# Nanobody swaps against a DUF1566 domain-containing protein

Target, a DUF1566 domain-containing protein from Hyphomicrobiales: MRSSILSTLFLSFLLPVSAHAACITPDGAGFVLQGDEATSREHGLTWKRCAIGMEWDAGAQTCSGAARDLGLNEAIDYAGTKGGGWRVPTGQELETLILDTCEGPKIDSVAFPNIAATDFGDGALFWTSSEAMPDMFYFFDFTNGFFDMHSQGFHLSVLLVKDSARR

Starting nanobody, numbered sequentially along the chain: QVKLQESGGGLVQPGESLTLSCAVSVRDFSKSTLGWYRQAPGKQREMVASIYSDGSTRYLDSVKGRFTVSRDNTKNTVKLQMNSLKPEDTAIYYCNALEIEDGDFKPYWGQGTQVTVSS

Modelled complex:
Amino acid sequence: MRSSILSTLFLSFLLPVSAHAACITPDGAGFVLQGDEATSREHGLTWKRCAIGMEWDAGAQTCSGAARDLGLNEAIDYAGTKGGGWRVPTGQELETLILDTCEGPKIDSVAFPNIAATDFGDGALFWTSSEAMPDMFYFFDFTNGFFDMHSQGFHLSVLLVKDSARR
Amino acid sequence: QVKLQESGGGLVQPGESLTLSCAVSVRDFSKSTLGWYRQAPGKQREMVASIYSDGSTRYLDSVKGRFTVSRDNTKNTVKLQMNSLKPEDTAIYYCNALEIEDGDFKPYWGQGTQVTVSS
């Protein structure tokens, strides 16, 4: 007669709830970086790494110059003339770039160098094509990672996006 | 239920002050972007001030230094202190709350409160 009652003591470890979510040091790991383009590993999107008006400097591996802030209709027209499927991102698409960084702008600065590093409020506000109400559209502020809305004639920066190529 | 209710509008003389208040009932007030917008007759609605969940603010250039936006996360209120009022500040002032829910952007508006600065 073998009756071994194994009383399994379930020790419930109360894991301490961290008061802080770990902030992120940008490393570009969410992207495949090829020249002036960053392809998201997760979201099926390919981005220009430089805001409209800046130029990719392959030697320095950064964006040079200053962003050219545009009204939203001007930005849409610019993207159209560029061809190749480039467009102003939707709010949902641009939100995927928001990163809770430990320092600097709330974006992966390895993938998107020189965003708002020099011009708080002027170079940190980025258009989306998502409409909040007639003539008013959402934008993101990479200074803090929050979104807001503005009239479409106001001049903001733009990162262009396209759907990634299949495979 | 989402509700925004403005108060504190009225008729004032140039140079006087008003405080607008908005009681905000939204899903997560402490995470919401809050703001004040205004619309004068025959004009489009424009942003006046925004205040974010971390307490940082953004202002229309023509009101910087005269207007101050603030939020109270315990009372679920947002206020706009308007000093040195000018006739061009005459408008209906709207409280706004912005939320993101499952990637969906949701703007909520109050009914508005009239501010009139006599000339």
């Amino acid at each position: 007669m073998r009756s071994s009652i194994l009383s399994t003591l379930f020790l419930s470890f109360l894991l301490p709830v961290s008061a802080h979510a770990a902030c992120i040091t940008p490393d570009g790991a969410g992207f495949v970086l090829q020249g002036d383009e960053a392809t998201s590993r997760e979201h099926g999107l390919t981005w220009k790494r430089c805001a409209i008006g800046m130029e990719w400097d392959a030697g320095a591996q950064t964006c040079s110059g200053a962003a050219r802030d545009l009204g939203l209709n001007e930005a849409i027209d610019y993207a159209g003339t560029k061809g190749g499927g480039w467009r102003v991102p939707t709010g949902q698409e641009l939100e995927t770039l928001i990163l809770d960084t430990c320092e600097g702008p709330k974006i992966d600065s390895v993938a998107f160098p020189n965003i708002a590093a020099t011009d708080f409020g002027d170079g940190a506000l980025f258009w989306t094509s998502s409409e909040a109400m007639p003539d008013m559209f959402y934008f993101f502020d990479f200074t803090n990672g929050f979104f807001d809305m503005h009239s479409q004639g106001f001049h903001l920066s733009v990162l262009l996006v396209k759907d990634s190529a299949r495979r | 239920q989402v509700k925004l209710q403005e108060s504190g509008g009225g008729l004032v003389q140039p140079g006087e002050s008003l405080t607008l208040s908005c009681a905000v009932s939204v899903r997560d007030f402490s995470k919401s972007t809050l703001g004040w917008y205004r619309q004068a007759p025959g004009k489009q609605r424009e942003m006046v001030a925004s205040i974010y969940s971390d307490g940082s603010t953004r202002y229309l250039d023509s009101v910087k230094g005269r207007f101050t936006v603030s939020r109270d996360n315990t009372k679920n209120t947002v206020k706009l202190q308007m000093n040195s009022l000018k006739p061009e500040d005459t408008a209906i002032y709207y409280c706004n709350a912005l939320e993101i829910e499952d990637g969906d952007f949701k703007p909520y508006w109050g009914q508005g409160t009239q501010v009139t600065v006599s000339s």

All structures and binding outcomes here are computed predictions, with no experimental measurements behind them.

## T33L/E99M

T33L/E99M is predicted to weaken binding sharply. In the starting binder, T33 in CDR1 hydrogen-bonds to the backbone of target F147, while E99 in CDR3 only grazes that residue. Leucine is bulkier than threonine and has no hydroxyl, which may matter so close to a target strand. The mutant has no reliable docked structure, however, so neither swap can be singled out. The starting design remains the running best.

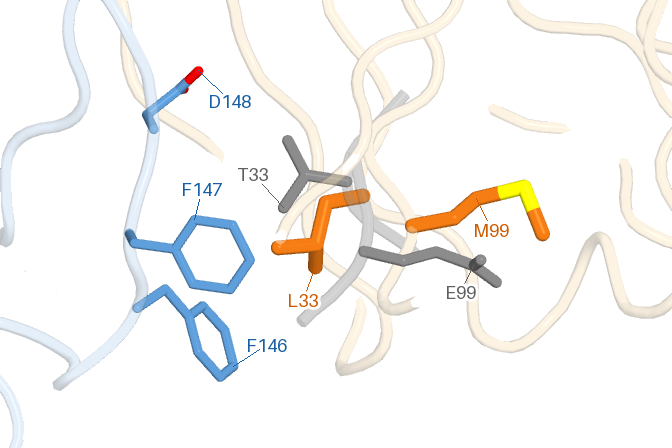
T33L/E99M near target F146, F147 and D148, with old side chains in gray, new ones in orange and target residues in blue. The close-ups each come from a single predicted structure, whose polar contacts are dashed; the text follows the consensus of the predictions, so the two can differ.

## Y52F/S53R

With the running best as the baseline, Y52F/S53R greatly lowers predicted affinity. Binder Y52 in CDR2 rests against target F146 and D148 and hydrogen-bonds to D148, while neighboring S53 brushes F146. Phenylalanine keeps the ring but removes the bonding hydroxyl, and arginine adds bulk and charge next door. Either could explain why the mutant cannot be placed with confidence. It is dropped.

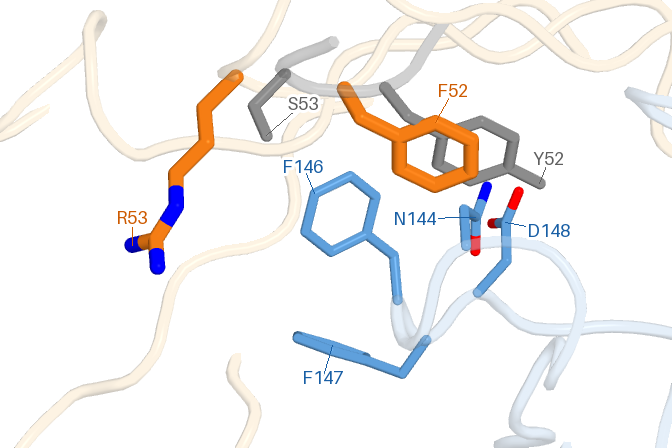
Y52F/S53R beside target N144, F146, F147 and D148.

## K31R/R58L/I100S

The mutant K31R/R58L/I100S gives a predicted affinity gain. At binder position 58 in CDR2, arginine hardly reaches target L125 and F139, whereas leucine settles against both. A nonpolar side chain suits this hydrophobic patch, making R58L a plausible contributor, though it is not tested alone. Binder position 31 has no lasting contact either way, and S100 keeps the contact I100 had with target F147. All three swaps enter the running best.

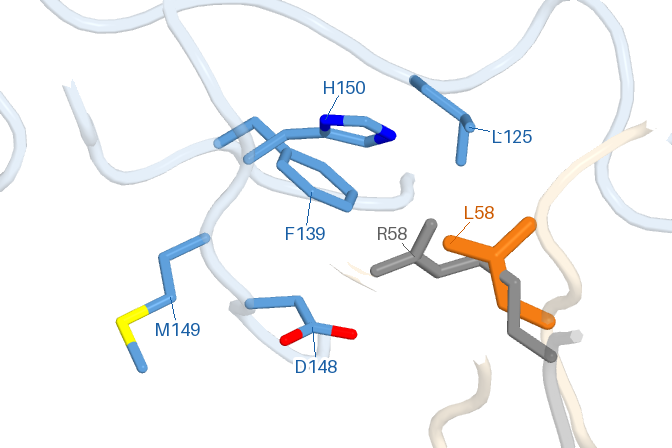
R58L among target L125, F139, D148, M149 and H150.

## F105R/P107N

If the binder takes on F105R/P107N, its engagement with the target will likely be preserved. Binder F105 in CDR3 lies against target G91, E95, Y138, F140 and F147. Arginine's long side chain still meets those aromatic rings and adds a salt bridge to E95. That may offset the loss of the G91 contact and of backbone hydrogen bonds from binder positions 105 and 103 to target Y138 and Q92, respectively. Binder N107 touches target M149 as proline did. The running best is unchanged.

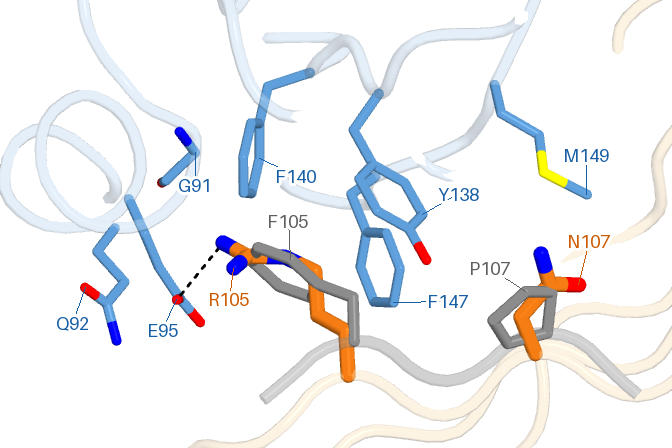
F105R/P107N with target E95, Y138, F140, F147 and M149.

## S50Y/Y52W/S100T

The predicted effect of S50Y/Y52W/S100T is to weaken binding severely. Binder S50 and Y52 both hydrogen-bond to target D148, and S100 touches target F147. Enlarging both partners of D148 at once may crowd the site, while serine to threonine is a milder change. No dependable complex emerges to check this reading, and the swaps are discarded.

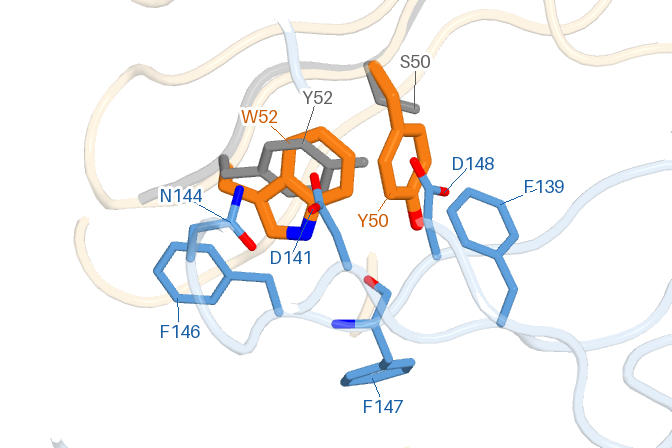
Y52W and S50Y, laid onto the earlier design's pose, near target F139, F146 and D148.

## T33N/S53N

Relative to the running best, T33N/S53N keeps predicted affinity near baseline. Binder T33 by now only skims target F147 and D148, and asparagine is similarly loose beside F146 and F147. Binder N53 makes fuller contact with target F146 than serine did, but the backbone hydrogen bond from binder G103 to target Q92 disappears. These modest polar side chains seem tolerated together, and neither is adopted.

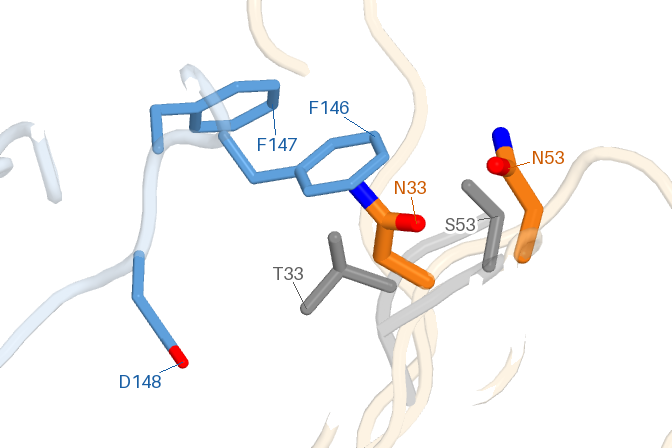
T33N/S53N next to target F146, F147 and D148.

## L58W/S100G/P107V

For L58W/S100G/P107V, the prediction is rough parity in affinity. Despite its size, binder W58 only brushes target F120, L125 and H150, giving up leucine's fit against L125 and F139. Binder G100 loosens its contact with target F147, and V107 keeps proline's with target M149.

Framework contacts may compensate. Binder Y37 gains a hydrogen bond to the backbone of target M149, and binder M47 meets target F139 and D148, although binder G103 loses its bond to target Q92. The running best stays.

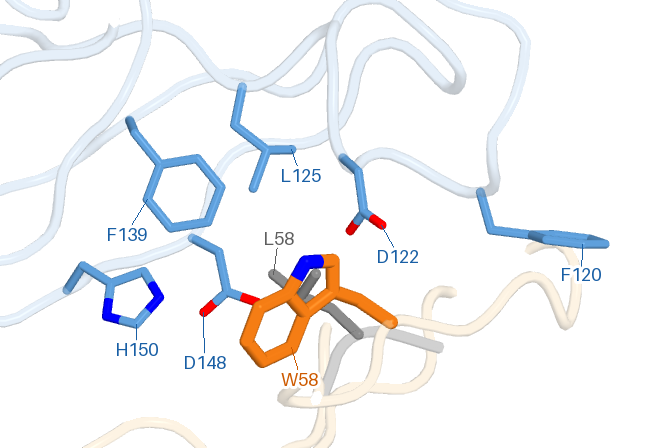
L58W near target F120, L125, F139 and H150.

## T33Y/L98G

If the binder takes on T33Y/L98G, its engagement will likely be badly impaired. Binder L98 in CDR3 spans target F147, D148 and M149, and glycine removes that hydrophobic side chain entirely. Tyrosine meanwhile puts a large ring where binder T33 just grazed F147 and D148. A cavity, crowding or both could be responsible, but the modelled complex is too uncertain to say. Neither swap is kept.

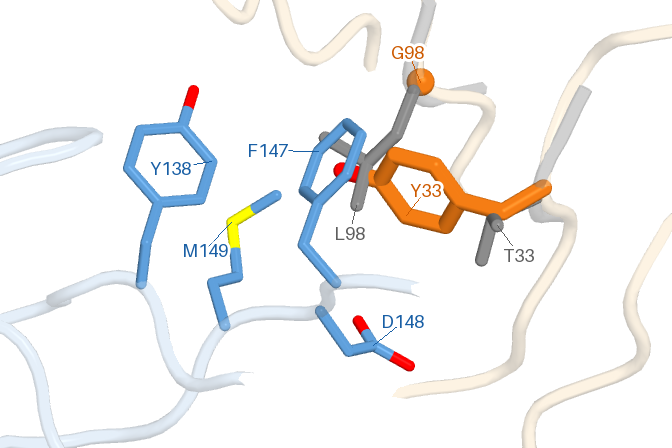
T33Y/L98G by target Y138, F147, D148 and M149.

## D54N

D54N is predicted to strengthen binding. Binder position 54 in CDR2 leans on target F146 before and after, so the main local difference is the loss of a negative charge. A neutral amide may sit more comfortably beside an aromatic ring on a surface that also carries target D141 and D148.

Binder Y37 gains a hydrogen bond to the backbone of target M149. Binder L98 and S100 ease away from target F147, and binder F105 from target G91. The swap stands alone, so it earns the credit and joins the running best.

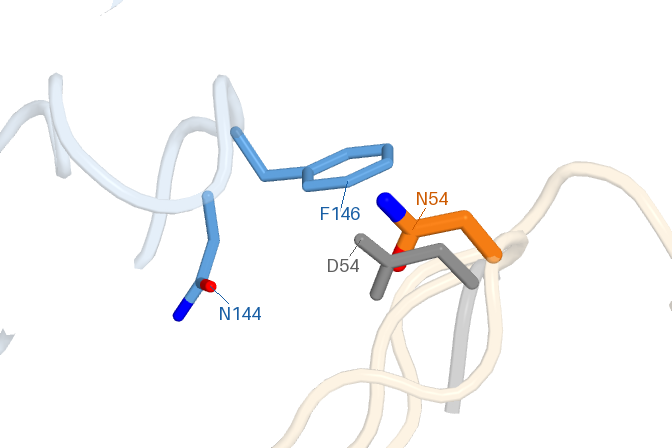
D54N beside target N144 and F146.

## T33A/E99I

Against the running best, T33A/E99I lowers predicted affinity. Alanine gives up binder T33's light touch on target F146 and F147, and binder position 99 makes no persistent contact as either glutamate or isoleucine. Binder Y37 also loses its bond to the backbone of target M149. Threonine may help seat the binder, though these small changes explain the result only weakly. The mutant is set aside.

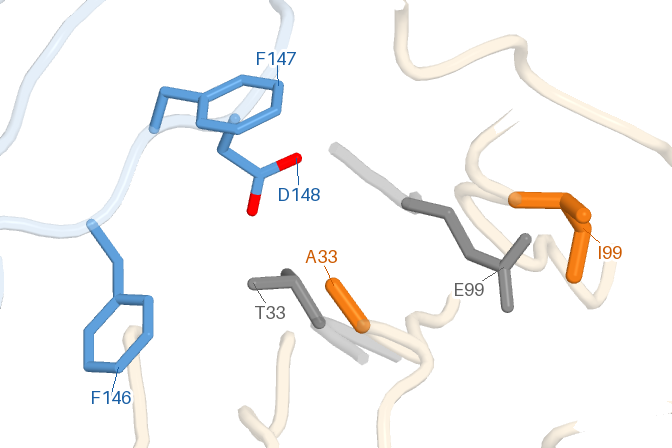
T33A/E99I near target F146, F147 and D148.

## S30D/E99I/K106L

The mutant S30D/E99I/K106L comes out at about the same predicted affinity. Binder positions 30 and 99 stay clear of the target, and position 106 only grazes target Y138 as lysine or leucine, which may be why changing their charges matters little. E99I is tolerated in this company, pointing tentatively to T33A as the cause of the previous loss. Nothing is carried forward.

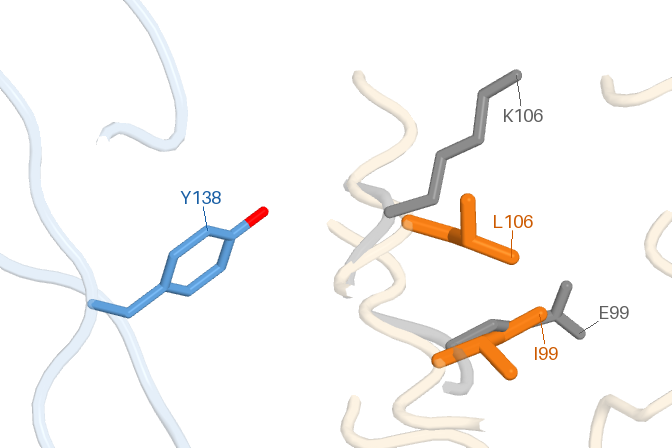
K106L and E99I with target Y138.

## Y52I/D104Q

With Y52I/D104Q, the binder's engagement is expected to be heavily impaired. In the running best, binder Y52 contacts target N144, F146 and D148 and hydrogen-bonds to D148. Isoleucine offers neither a ring nor a hydrogen-bond donor. Binder D104 has no regular target contact, so Y52I is the likelier cause, but the mutant yields no trustworthy pose to inspect. Both swaps are dropped.

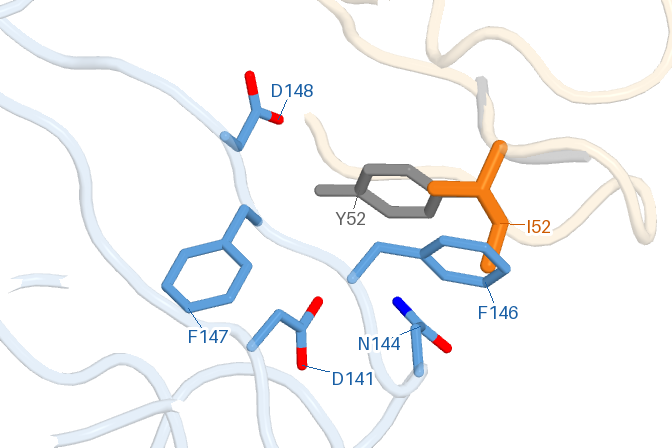
Y52I, laid onto the earlier design's pose, near target N144, F146 and D148.

## D102N

D102N leaves predicted binding essentially as is. Binder position 102 in CDR3 has no sustained target contact as either residue. The chemistry is the same as in D54N, which suggests that removing a negative charge helps only where the local surroundings call for it. The running best keeps D102.

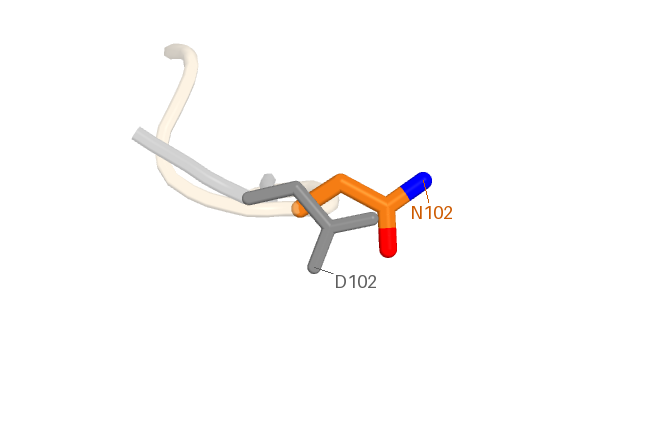
D102N, with no target residue close enough to be drawn.

## Y52W/G103R

Compared with the running best, Y52W/G103R lowers predicted affinity steeply. Binder W52 still hydrogen-bonds to target D148 and touches F146, but meets F139 and D141 in place of N144. Binder R103 only brushes target Q92 and E95, where glycine brushed E95.

Contacts shift widely. Binder Q44 trades target S151 for a hydrogen bond to D135, binder R45 reaches target M133, and binder N54 bonds to target N144. Binder K64 loses its salt bridge to target D122, while binder D61 escapes that residue's like charge. The larger ring may reseat the binder, or arginine may constrain CDR3. Keeping the D148 bond is evidently not enough, and the mutant is dropped.

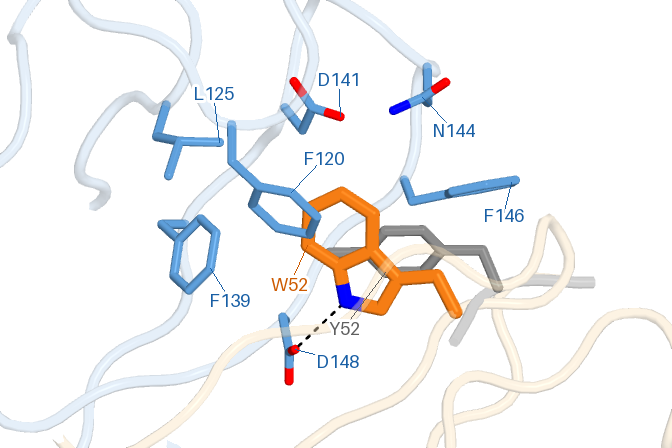
Y52W among target F139, D141, N144, F146 and D148.

## T33D/L58R/K106Y

The mutant T33D/L58R/K106Y shows a predicted affinity loss. Binder R58 keeps target L125 and forms a salt bridge with D141, but gives up F139. Binder D33 presses a negative charge against target F146, and Y106 loses lysine's faint contact with target Y138. Binder Y37 and L98 lose contacts with target M149, as does binder Y52 with target N144. The salt bridge apparently cannot repay these combined costs, so the running best stands.

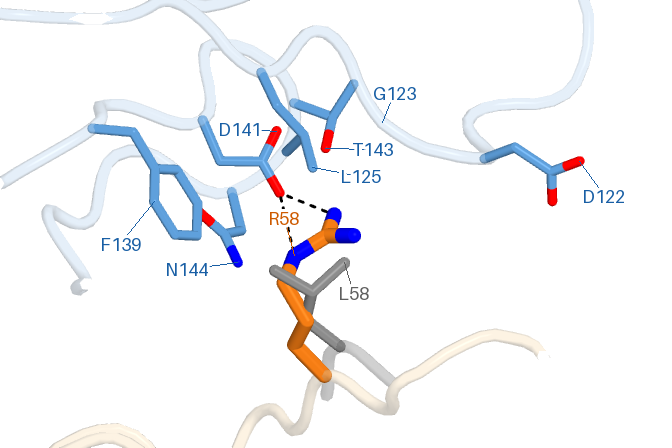
L58R near target L125, F139 and D141.

## T57L/L58F/F105G

If the binder takes on T57L/L58F/F105G, its engagement will likely be greatly impaired. Binder G105 keeps the backbone hydrogen bond to target Y138 but has no side chain to lay against Y138 and F147. Since arginine was tolerated here, that missing bulk is a plausible cause. Binder F58 holds target L125 but not F139.

Binder L57 reaches target F120, whereas threonine skimmed target N144. Binder Y59 also meets F120, and binder M47 meets target F139 and D148. These additions do not rescue the mutant, which is discarded.

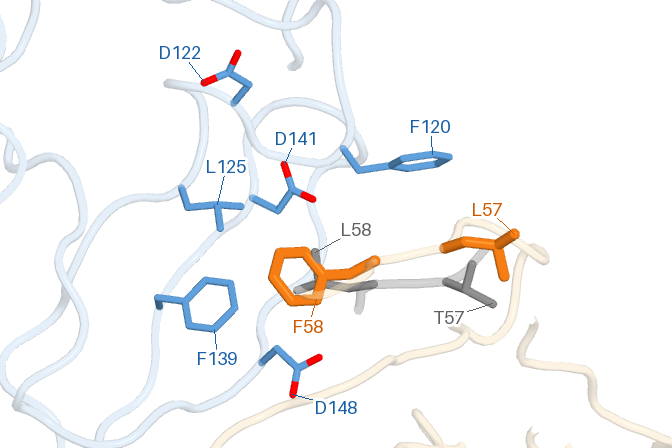
L58F and T57L near target F120, L125 and F139.

## T33N/N54D/L58R

T33N/N54D/L58R is predicted to weaken binding by a wide margin. Binder R58 again trades target F139 for a salt bridge to D141, keeping L125 and adding a hydrogen bond to the backbone of F120. Binder N33 and D54 both contact target F146.

Binder L98 and S100 return to target F147, and binder F105 to target G91. Binder Y52 leaves target N144, and binder D61 and K64 part from target D122. T33N was tolerated earlier, so reversing D54N and R58L probably accounts for much of the loss. The running best is retained.

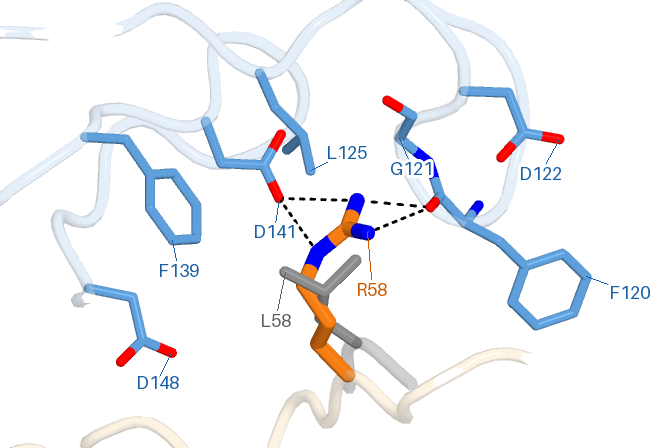
L58R with target F120, L125, F139 and D141.

## S32Y/E99I

With the running best as the baseline, S32Y/E99I raises predicted affinity. Binder position 32 in CDR1 has no stable target contact as serine or tyrosine, and I99 only just reaches target F147. Elsewhere, binder S100 gains a hydrogen bond to target E95, binder L98 regains target F147, and binder R45 meets target M133. Binder Y37 loses its bond to the backbone of target M149.

The benefit may be indirect, through the shape of the loops. Earlier mutants carrying E99I did not improve, so S32Y or the pairing may matter, though neither swap is isolated. Both are kept.

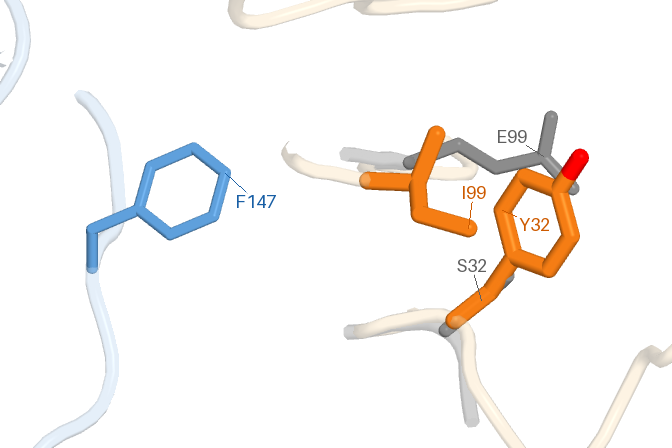
E99I and S32Y with target F147.

## The best design

The best design overall carries K31R/S32Y/D54N/R58L/E99I/I100S. It is predicted to bind far better than the start, with a confidently modelled interface.

Final nanobody: QVKLQESGGGLVQPGESLTLSCAVSVRDFSRYTLGWYRQAPGKQREMVASIYSNGSTLYLDSVKGRFTVSRDNTKNTVKLQMNSLKPEDTAIYYCNALISEDGDFKPYWGQGTQVTVSS

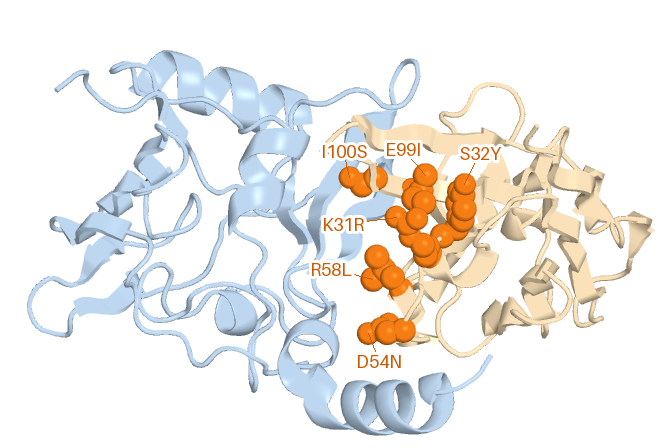
The whole final complex, with the target in pale blue, the binder in pale orange and side chains that differ from the start as orange spheres.

## What the target wants

The predictions favor hydrogen-bond donors around target D148, supplied by binder Y37, S50 and Y52. Tyrosine seems to offer the right combination of size and hydroxyl at position 52. Every mutant replacing it fares far worse, although each carries other swaps too.

They also favor nonpolar cover over the target's exposed hydrophobic strands. Binder L98 spans target Y138, F147 and M149, and binder F105 lies across target Y138, F140 and F147, where a long arginine is also tolerated. Binder L58 fits target L125 and F139, while binder Y37, R45 and W109 cover the patch formed by target M133, M136 and M149.

At the edges, the models prefer neutral N54 beside target F146, the one gain traced to a single swap. They accommodate a small polar residue at binder position 33, and binder S100 bonding to target E95.

The predictions argue against glycine at binder positions 98 and 105, aspartate at 54, and bulky or acidic residues at 33. They also discourage trading binder L58's hydrophobic fit for an arginine salt bridge. Apart from position 54, these cautions rest on combined swaps.